# Tuning an antibody Fv against a Bacillota stress responsive protein

The target was a stress responsive protein from Bacillota.

Target sequence: MIKHIVMWNIKEELDLNRTRQTLKEKLEALMNTVESLKEISVGFNYNTSEAKRDIVLITSFSDKAGLDAYIIHPAHIEVGEYVRQVTQDRVVVDYEY

Starting Fv, with VH and VL each numbered sequentially: VH: QVQLVQSGAEVKKPGASVKVSCKAFGYTFTNSMIHWVRQAPGQGLEWVGWIIPKYGLTNYAQKFQGRVTMTRDTSISTAYMELSRLRSDDTAVYYCARASGEDLALDIWGQGTMVTVSS VL: DIQMTQSPSSVSASVGDRVTIACRASESIHDLLNWYQQRPGKAPQLLIYAADNLESGVPSRFSGSGSGTDFTLTINSLQPEDFATYYCQQSHSTPFTFGGGTKLEIK

Predicted starting complex, target first:
């Protein structure tokens, strides 16, 4: 099993809450279209005054091939374009469990 | 042993079309993207577009929109790039390259196909 | 389109030297910056992906750094086989543009 965890900040010029809600909706909808995606969850950091990142994506896959399929999936590519437009300071952790 | 093997050099007249092939070996063709990049003689690298072989979905640089078509045949692990209405400034080496991982880095490159457009 | 500016356009250096090549993006690309080496008459080869990750089989004298808009490729202890042209490329948003290249000549 693989966890793929990504965190971002929302770009400073954008409305934090509205943008995070749109990201959550777009990202969690991937569950309906990406066959290799086992679990998906988007969380908002409640500690906004001290936080290093505003939003987290947590995904799981059976194996690396499943993660690779997710990365190239057309639905993920489309959501990724929006993500890059509205976010900054991306960090990622991938681990086996 | 992972490699991309391209079709041979082509000489074309202005106004013609060219179709370059790119055959994949040693990996599952449908688990990655294929990008096309060109390089005019003595010049730098220019991104043309990508195709996702599993889905046939494509994305082209605006400069080539309407003149380029990228296709694939998954049964023979082969991608194609067709460029139409050729001009002398389309003279270049055309590369296919595999992109994998979230960084979309081009980790395996074909040997290149020289396309010469001259009257 | 994101413009990628490389500097210098060419450099001459001696074996054993340290060479640094800069790449700047016209807007933030986070760490989605890749480096390629192209030897004369050959296809490009991936050196570094996602700013600072060394591709398998690439000698450890190569390293990358940077994030946001400013990136650097460094070659420590230059070797004769490092004679080549080096390109940066952003993979943040289409079109995935390349820098203009840096030609490295060994004295």

Every structure and outcome described here was predicted computationally rather than measured.

## Round 1: VH Tyr55Ser

VH Tyr55, in CDR-H2, rested against target His73 and Pro74. Swapping it for serine was predicted to weaken binding relative to the starting design, which remained the template. The variant had no reliable pose, but serine was probably too small to replace the ring's packing.

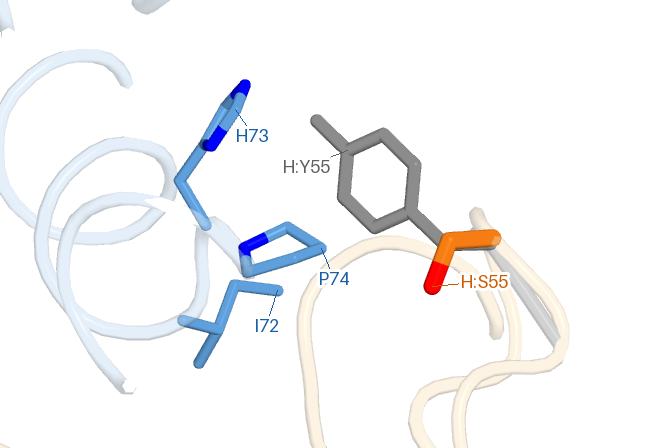
VH Tyr55Ser overlaid on the template's pose, with the old side chain gray, the new one orange, and target Ile72, His73 and Pro74 blue. Each close-up shows one of several predicted models, with close polar atoms joined by dashes; the description keeps to bonds found in a majority of the models.

## Round 2: VH Ser32Ala

In CDR-H1, alanine replaced VH Ser32, which grazed target Ile72. The variant scored below the template and could not be placed with confidence. So faint a contact did not explain the drop.

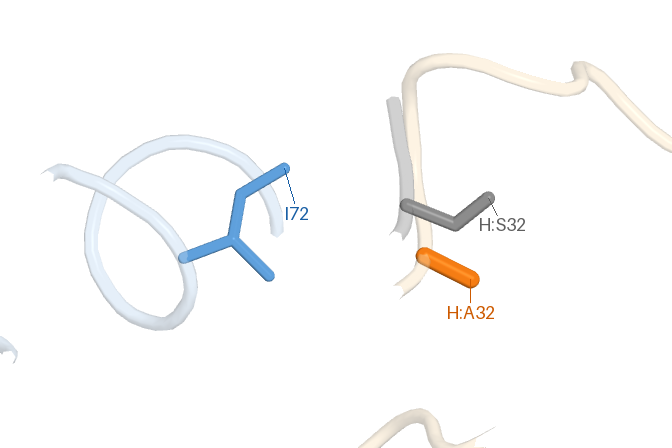
VH Ser32Ala beside target Ile72.

## Round 3: VH Gly101Ser, VL Leu32Val and VL His92Thr

VH Gly101 brushed target Ile71, while VL Leu32 and VL His92 lay against target Arg84, the histidine adding a backbone hydrogen bond. The triple swap ranked worse. Its pose was uncertain, though the shorter VL side chains may have covered Arg84 less well.

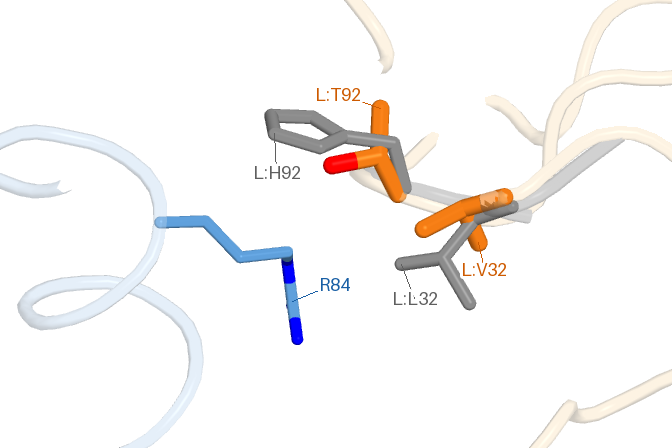
VL His92Thr and VL Leu32Val near target Arg84, overlaid on the template's pose.

## Round 4: VH Thr30Trp, VH Glu102Trp and VL His30Tyr

VH Thr30 skimmed target Ile72, and VL His30 lay along target Gln88 to Arg90, hydrogen bonding to the arginine's backbone. VH Glu102 met target Ile71, hydrogen bonded to His4 and formed a salt bridge with Arg90.

Together, the swaps were expected to reduce affinity. No dependable pose emerged, and either added bulk or lost polar contacts could have been responsible.

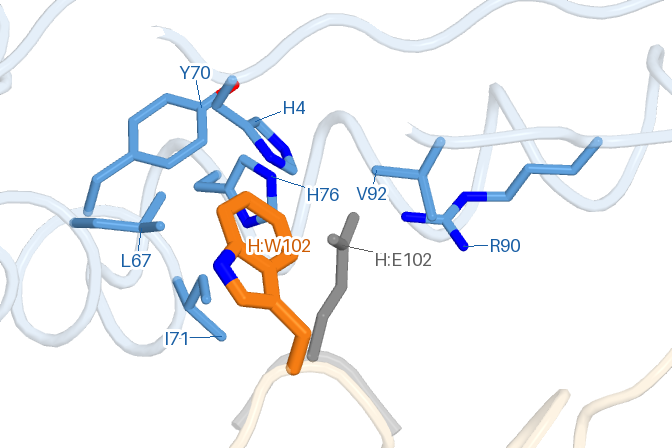
VH Glu102Trp overlaid on the template's pose, with target residues including His4, Ile71, His76 and Arg90.

## Round 5: VH Glu102Tyr

This swap changed only the CDR-H3 glutamate that reached target His4, Ile71 and Arg90. The variant was expected to be a weaker binder. Its placement was unclear, but the result suggested that this partly basic patch suited a carboxylate better than a neutral ring.

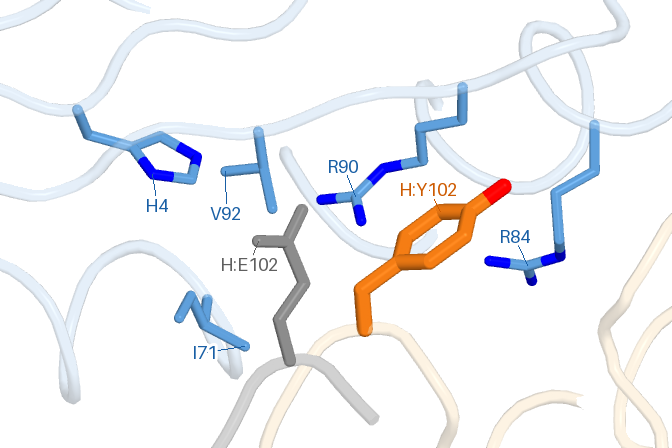
VH Glu102Tyr among target His4, Ile71, Arg84, Arg90 and Val92.

## Round 6: VH Leu104Tyr

VH Leu104, also in CDR-H3, had no consistent contact with the target. Tyrosine there was predicted to strengthen binding, and this variant became the template.

The new ring settled against target Arg84, while VH Met33 eased away from target Ile72. Aromatic rings pair well with arginine's flat, charged end, which may explain the gain.

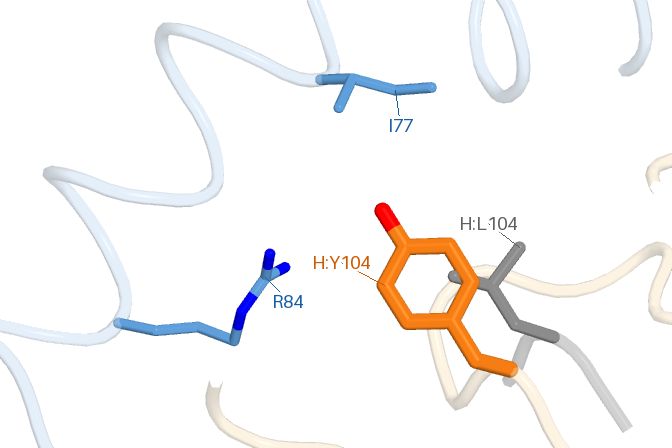
VH Leu104Tyr with target Ile77 and Arg84.

## Round 7: VH Met33Glu

Glutamate replaced VH Met33, a CDR-H1 residue now only in light contact with target Ile72. The design scored far below the template. It gave no trustworthy pose, and a charge beside the hydrophobic isoleucine was plausibly costly.

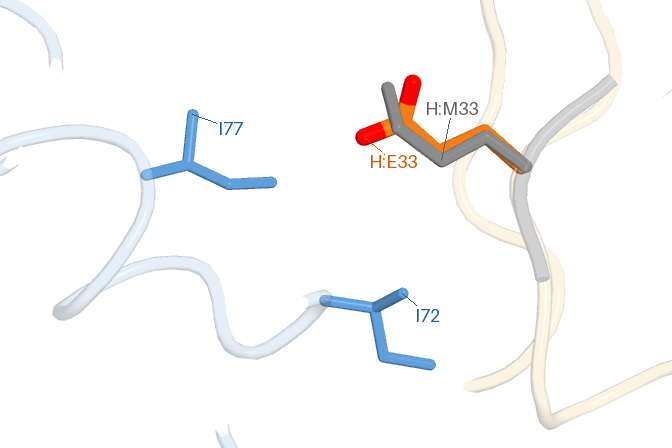
VH Met33Glu near target Ile72 and Ile77.

## Round 8: VH Ile52Tyr

VH Ile52, in CDR-H2, nestled against target Ile72 and Ile77. Swapping in tyrosine was expected to reduce affinity sharply. The new contacts were unresolved, but the larger ring probably crowded a snug hydrophobic spot.

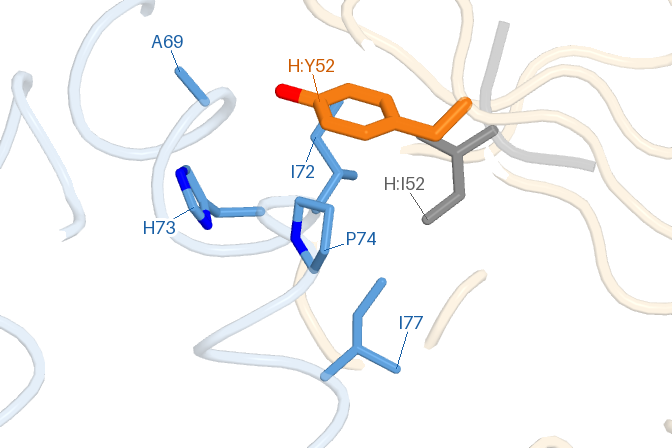
VH Ile52Tyr with target Ala69, Ile72, His73, Pro74 and Ile77.

## Round 9: VH Gly101Leu

VH Gly101, in CDR-H3, only just reached target Ile71. With leucine there, the design ranked far worse and lacked a convincing pose. A bulky, branched side chain may have clashed with the target helix or reshaped the loop.

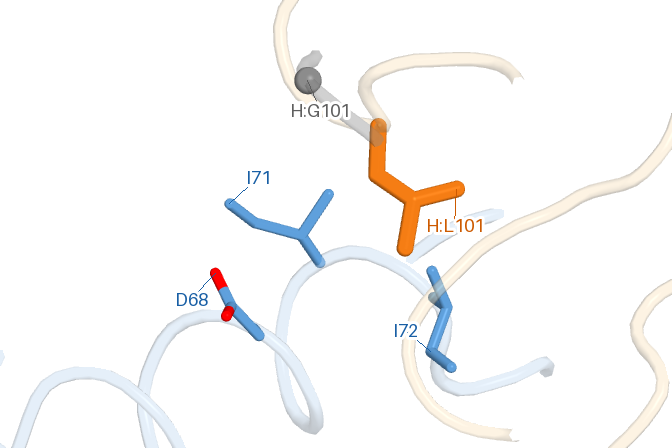
VH Gly101Leu overlaid on the template's pose, beside target Asp68, Ile71 and Ile72.

## Round 10: VH Ser32Ala, VH Ile52Val and VL Leu32Tyr

VH Ser32 grazed target Ile72, VH Ile52 sat against target Ile72 and Ile77, and VL Leu32 leaned on target Arg84. The combination was expected to enhance affinity, and all three swaps entered the template.

The alanine kept the faint Ile72 contact, the valine packed against Ile72 alone, and the tyrosine lay on Arg84. Another ring at that arginine was a plausible benefit, but no swap could be credited individually. VH Ser32Ala alone had ranked worse on the starting design, so its partners may have outweighed or altered its effect.

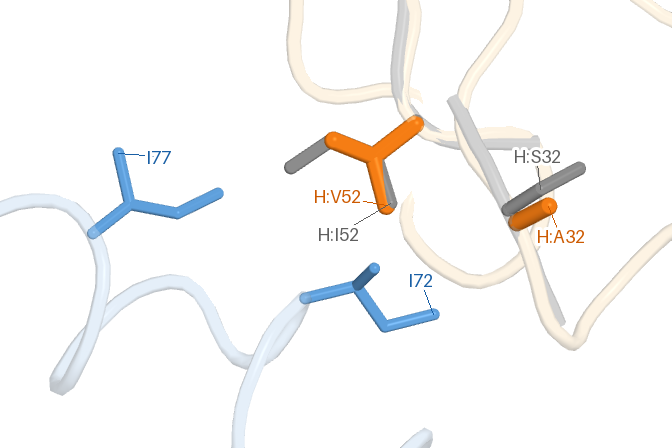
VH Ile52Val and VH Ser32Ala with target Ile72 and Ile77.

## Round 11: VH Asn31Thr, VH Trp50Tyr and VH Tyr104Trp

VH Asn31 skimmed target Asp68 and Ile72, and VH Trp50 pressed on target Ile77. In this template, VH Tyr104 only brushed target Ile77 and Arg84. The variant ranked about level, so the template was kept.

Threonine retained the light contacts, and the smaller ring at VH position 50 loosened on Ile77. The new tryptophan met target Ile71 and Ile72, while VH Tyr55 and VH Glu102 gained packing too. These gains and losses may have cancelled.

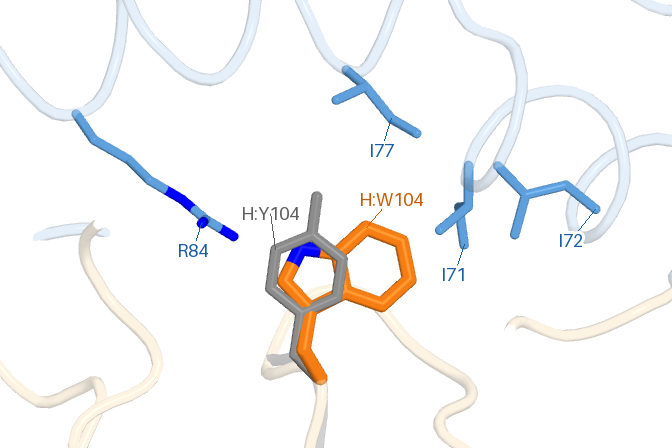
VH Tyr104Trp among target Ile71, Ile72, Ile77 and Arg84.

## Round 12: VL Asp31Trp

VL Asp31, in CDR-L1, made glancing contact with target Arg90. Its swap to tryptophan was predicted to weaken binding. The indole did lie against target Asp89 and Arg90, but a negative charge near the arginine was apparently worth more than extra surface.

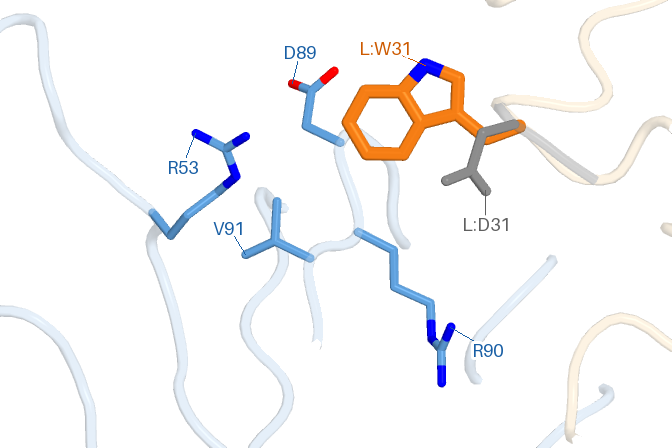
VL Asp31Trp with target Arg53, Asp89, Arg90 and Val91.

## Round 13: VH Met33Tyr, VH Lys54Ile and VL His92Asp

VH Met33 and VH Lys54 both grazed target Ile72, the lysine also reaching Ala69. VL His92 rested on target Arg84 and hydrogen bonded to its backbone. The variant was expected to be a much weaker binder. Without a reliable pose, crowding near Ile72 and loss of the histidine's contacts both remained possible causes.

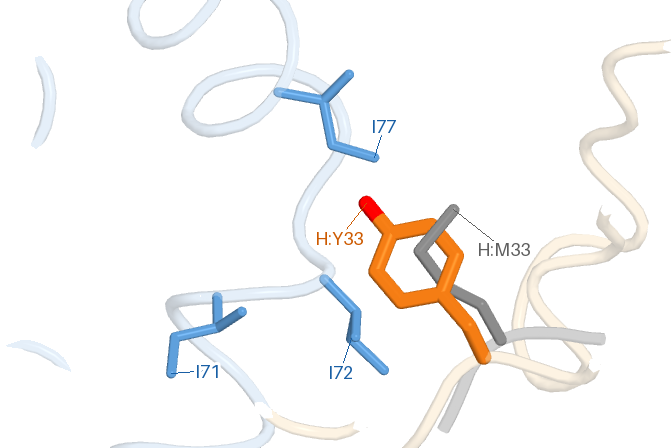
VH Met33Tyr beside target Ile71, Ile72 and Ile77.

## Round 14: VH Tyr55Ile, VH Glu102Phe and VH Tyr104Leu

VH Tyr55 covered target His73 and Pro74, and VH Tyr104 lightly touched target Ile77 and Arg84. VH Glu102 met target Ile71, with a hydrogen bond to His76, a backbone hydrogen bond to Arg84 and a salt bridge to Arg90.

This set scored far below the template and had no clear pose. Each swap removed a side chain favored in earlier rounds, so the losses may have added up.

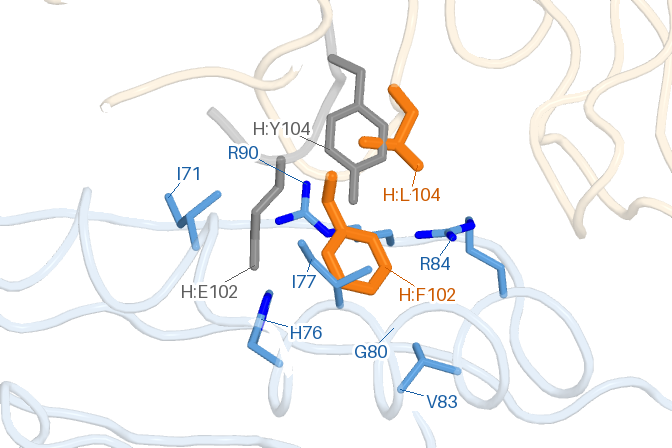
VH Glu102Phe and VH Tyr104Leu with target residues including Ile71, His76, Ile77, Arg84 and Arg90.

## Round 15: VL His30Ala

VL His30, in CDR-L1, now lay against target Gln88 and hydrogen bonded to the backbone of target Thr87. Trimming it to alanine was predicted to strengthen binding greatly, and the swap joined the template.

The alanine itself scarcely reached Thr87. However, target Arg90 traded its salt bridge with VH Glu102 for bridges with VH Asp103 and VL Asp31. Removing the histidine may have let these aspartates close around the arginine, making the benefit indirect.

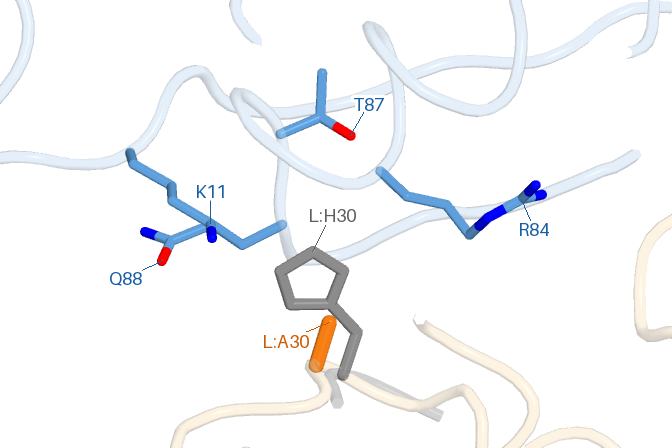
VL His30Ala near target Lys11, Arg84, Thr87 and Gln88.

## Round 16: VH Leu57Tyr, VH Gly101Asn and VL Ser91Thr

VH Leu57 sat on target Pro74, VH Gly101 brushed target Ile71, and VL Ser91 skimmed target Arg84. The variant scored about the same as the template and was not carried forward.

The tyrosine spanned target Pro74 and Ile77 and hydrogen bonded to Glu78, while the threonine made a backbone hydrogen bond with Arg84. The asparagine stayed in faint contact with Ile71, showing that glycine was not essential in this setting. The added contacts did not explain the flat result.

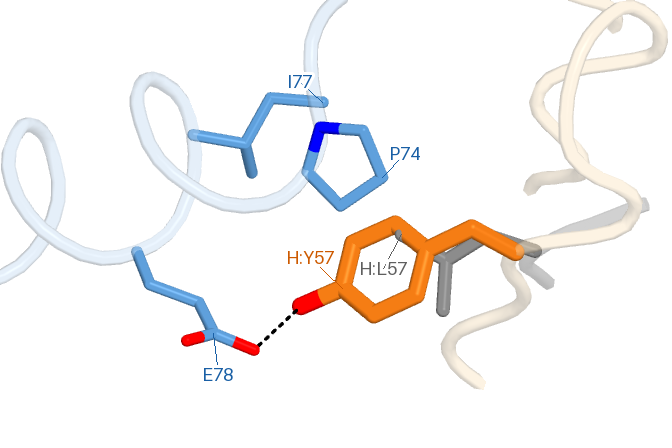
VH Leu57Tyr with target Pro74, Ile77 and Glu78.

## Round 17: VH Leu57Tyr

Here the only swap was at VH Leu57, the CDR-H2 residue resting on target Pro74. It ranked worse than the template.

Tyrosine again reached target Pro74, Ile77 and Glu78. Across the interface, though, target Arg90 returned to VH Glu102, losing its salt bridges to VH Asp103 and VL Asp31 and its packing with VL Tyr32. That shift probably outweighed the local gain, and the companion swaps in round 16 appeared to have offset the cost.

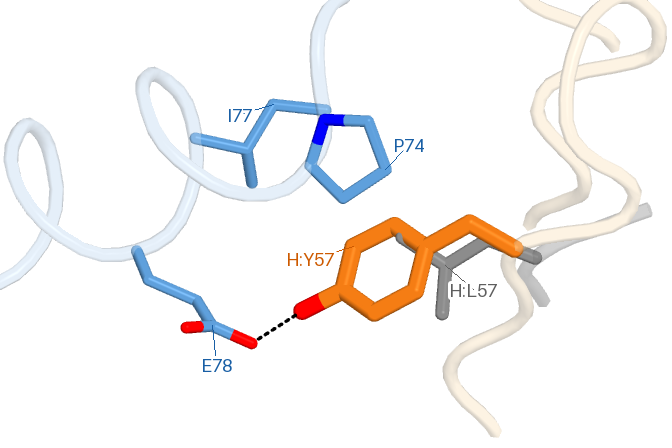
VH Leu57Tyr beside target Pro74, Ile77 and Glu78.

## The best design and what the target favored

The round 15 variant ranked best and scored far above the start. It carried VH Ser32Ala, Ile52Val and Leu104Tyr, plus VL His30Ala and Leu32Tyr.

Final Fv: VH: QVQLVQSGAEVKKPGASVKVSCKAFGYTFTNAMIHWVRQAPGQGLEWVGWIVPKYGLTNYAQKFQGRVTMTRDTSISTAYMELSRLRSDDTAVYYCARASGEDYALDIWGQGTMVTVSS VL: DIQMTQSPSSVSASVGDRVTIACRASESIADYLNWYQQRPGKAPQLLIYAADNLESGVPSRFSGSGSGTDFTLTINSLQPEDFATYYCQQSHSTPFTFGGGTKLEIK

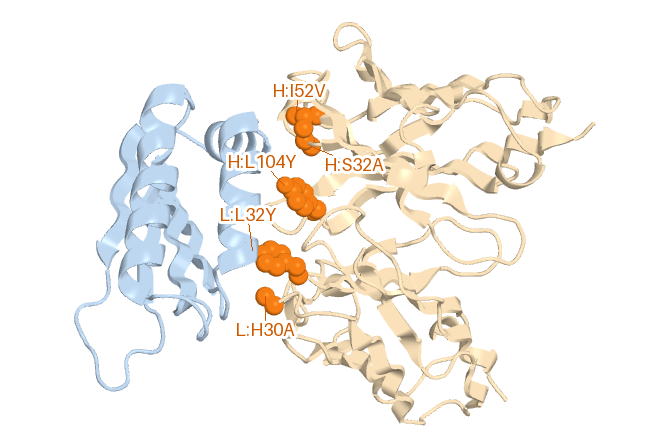
The final complex, with the target pale blue, the binder pale orange, and side chains that differ from the start as orange spheres.

Along the target's Ile71 to Ile77 stretch, the predictions favored closely fitted hydrophobic side chains: VH Trp50 on Ile77, a compact VH Val52 on Ile72, and VH Tyr55 and VH Leu57 around Pro74. They also preferred glutamate at VH position 102, which finished against target Ile71 and hydrogen bonded to His76.

At target Arg84, they favored rings, supplied by VH Tyr104, VL Tyr32 and VL His92. Target Arg90 was best served by the acidic VH Asp103 and VL Asp31, together with a small residue at VL position 30.

The predictions argued against aromatics at VH 52 or 102, glutamate at VH 33, serine at VH 55, leucine at VH 101 and tryptophan at VL 31. They also disfavored extra local contacts that came at the expense of the charge pairing around target Arg90.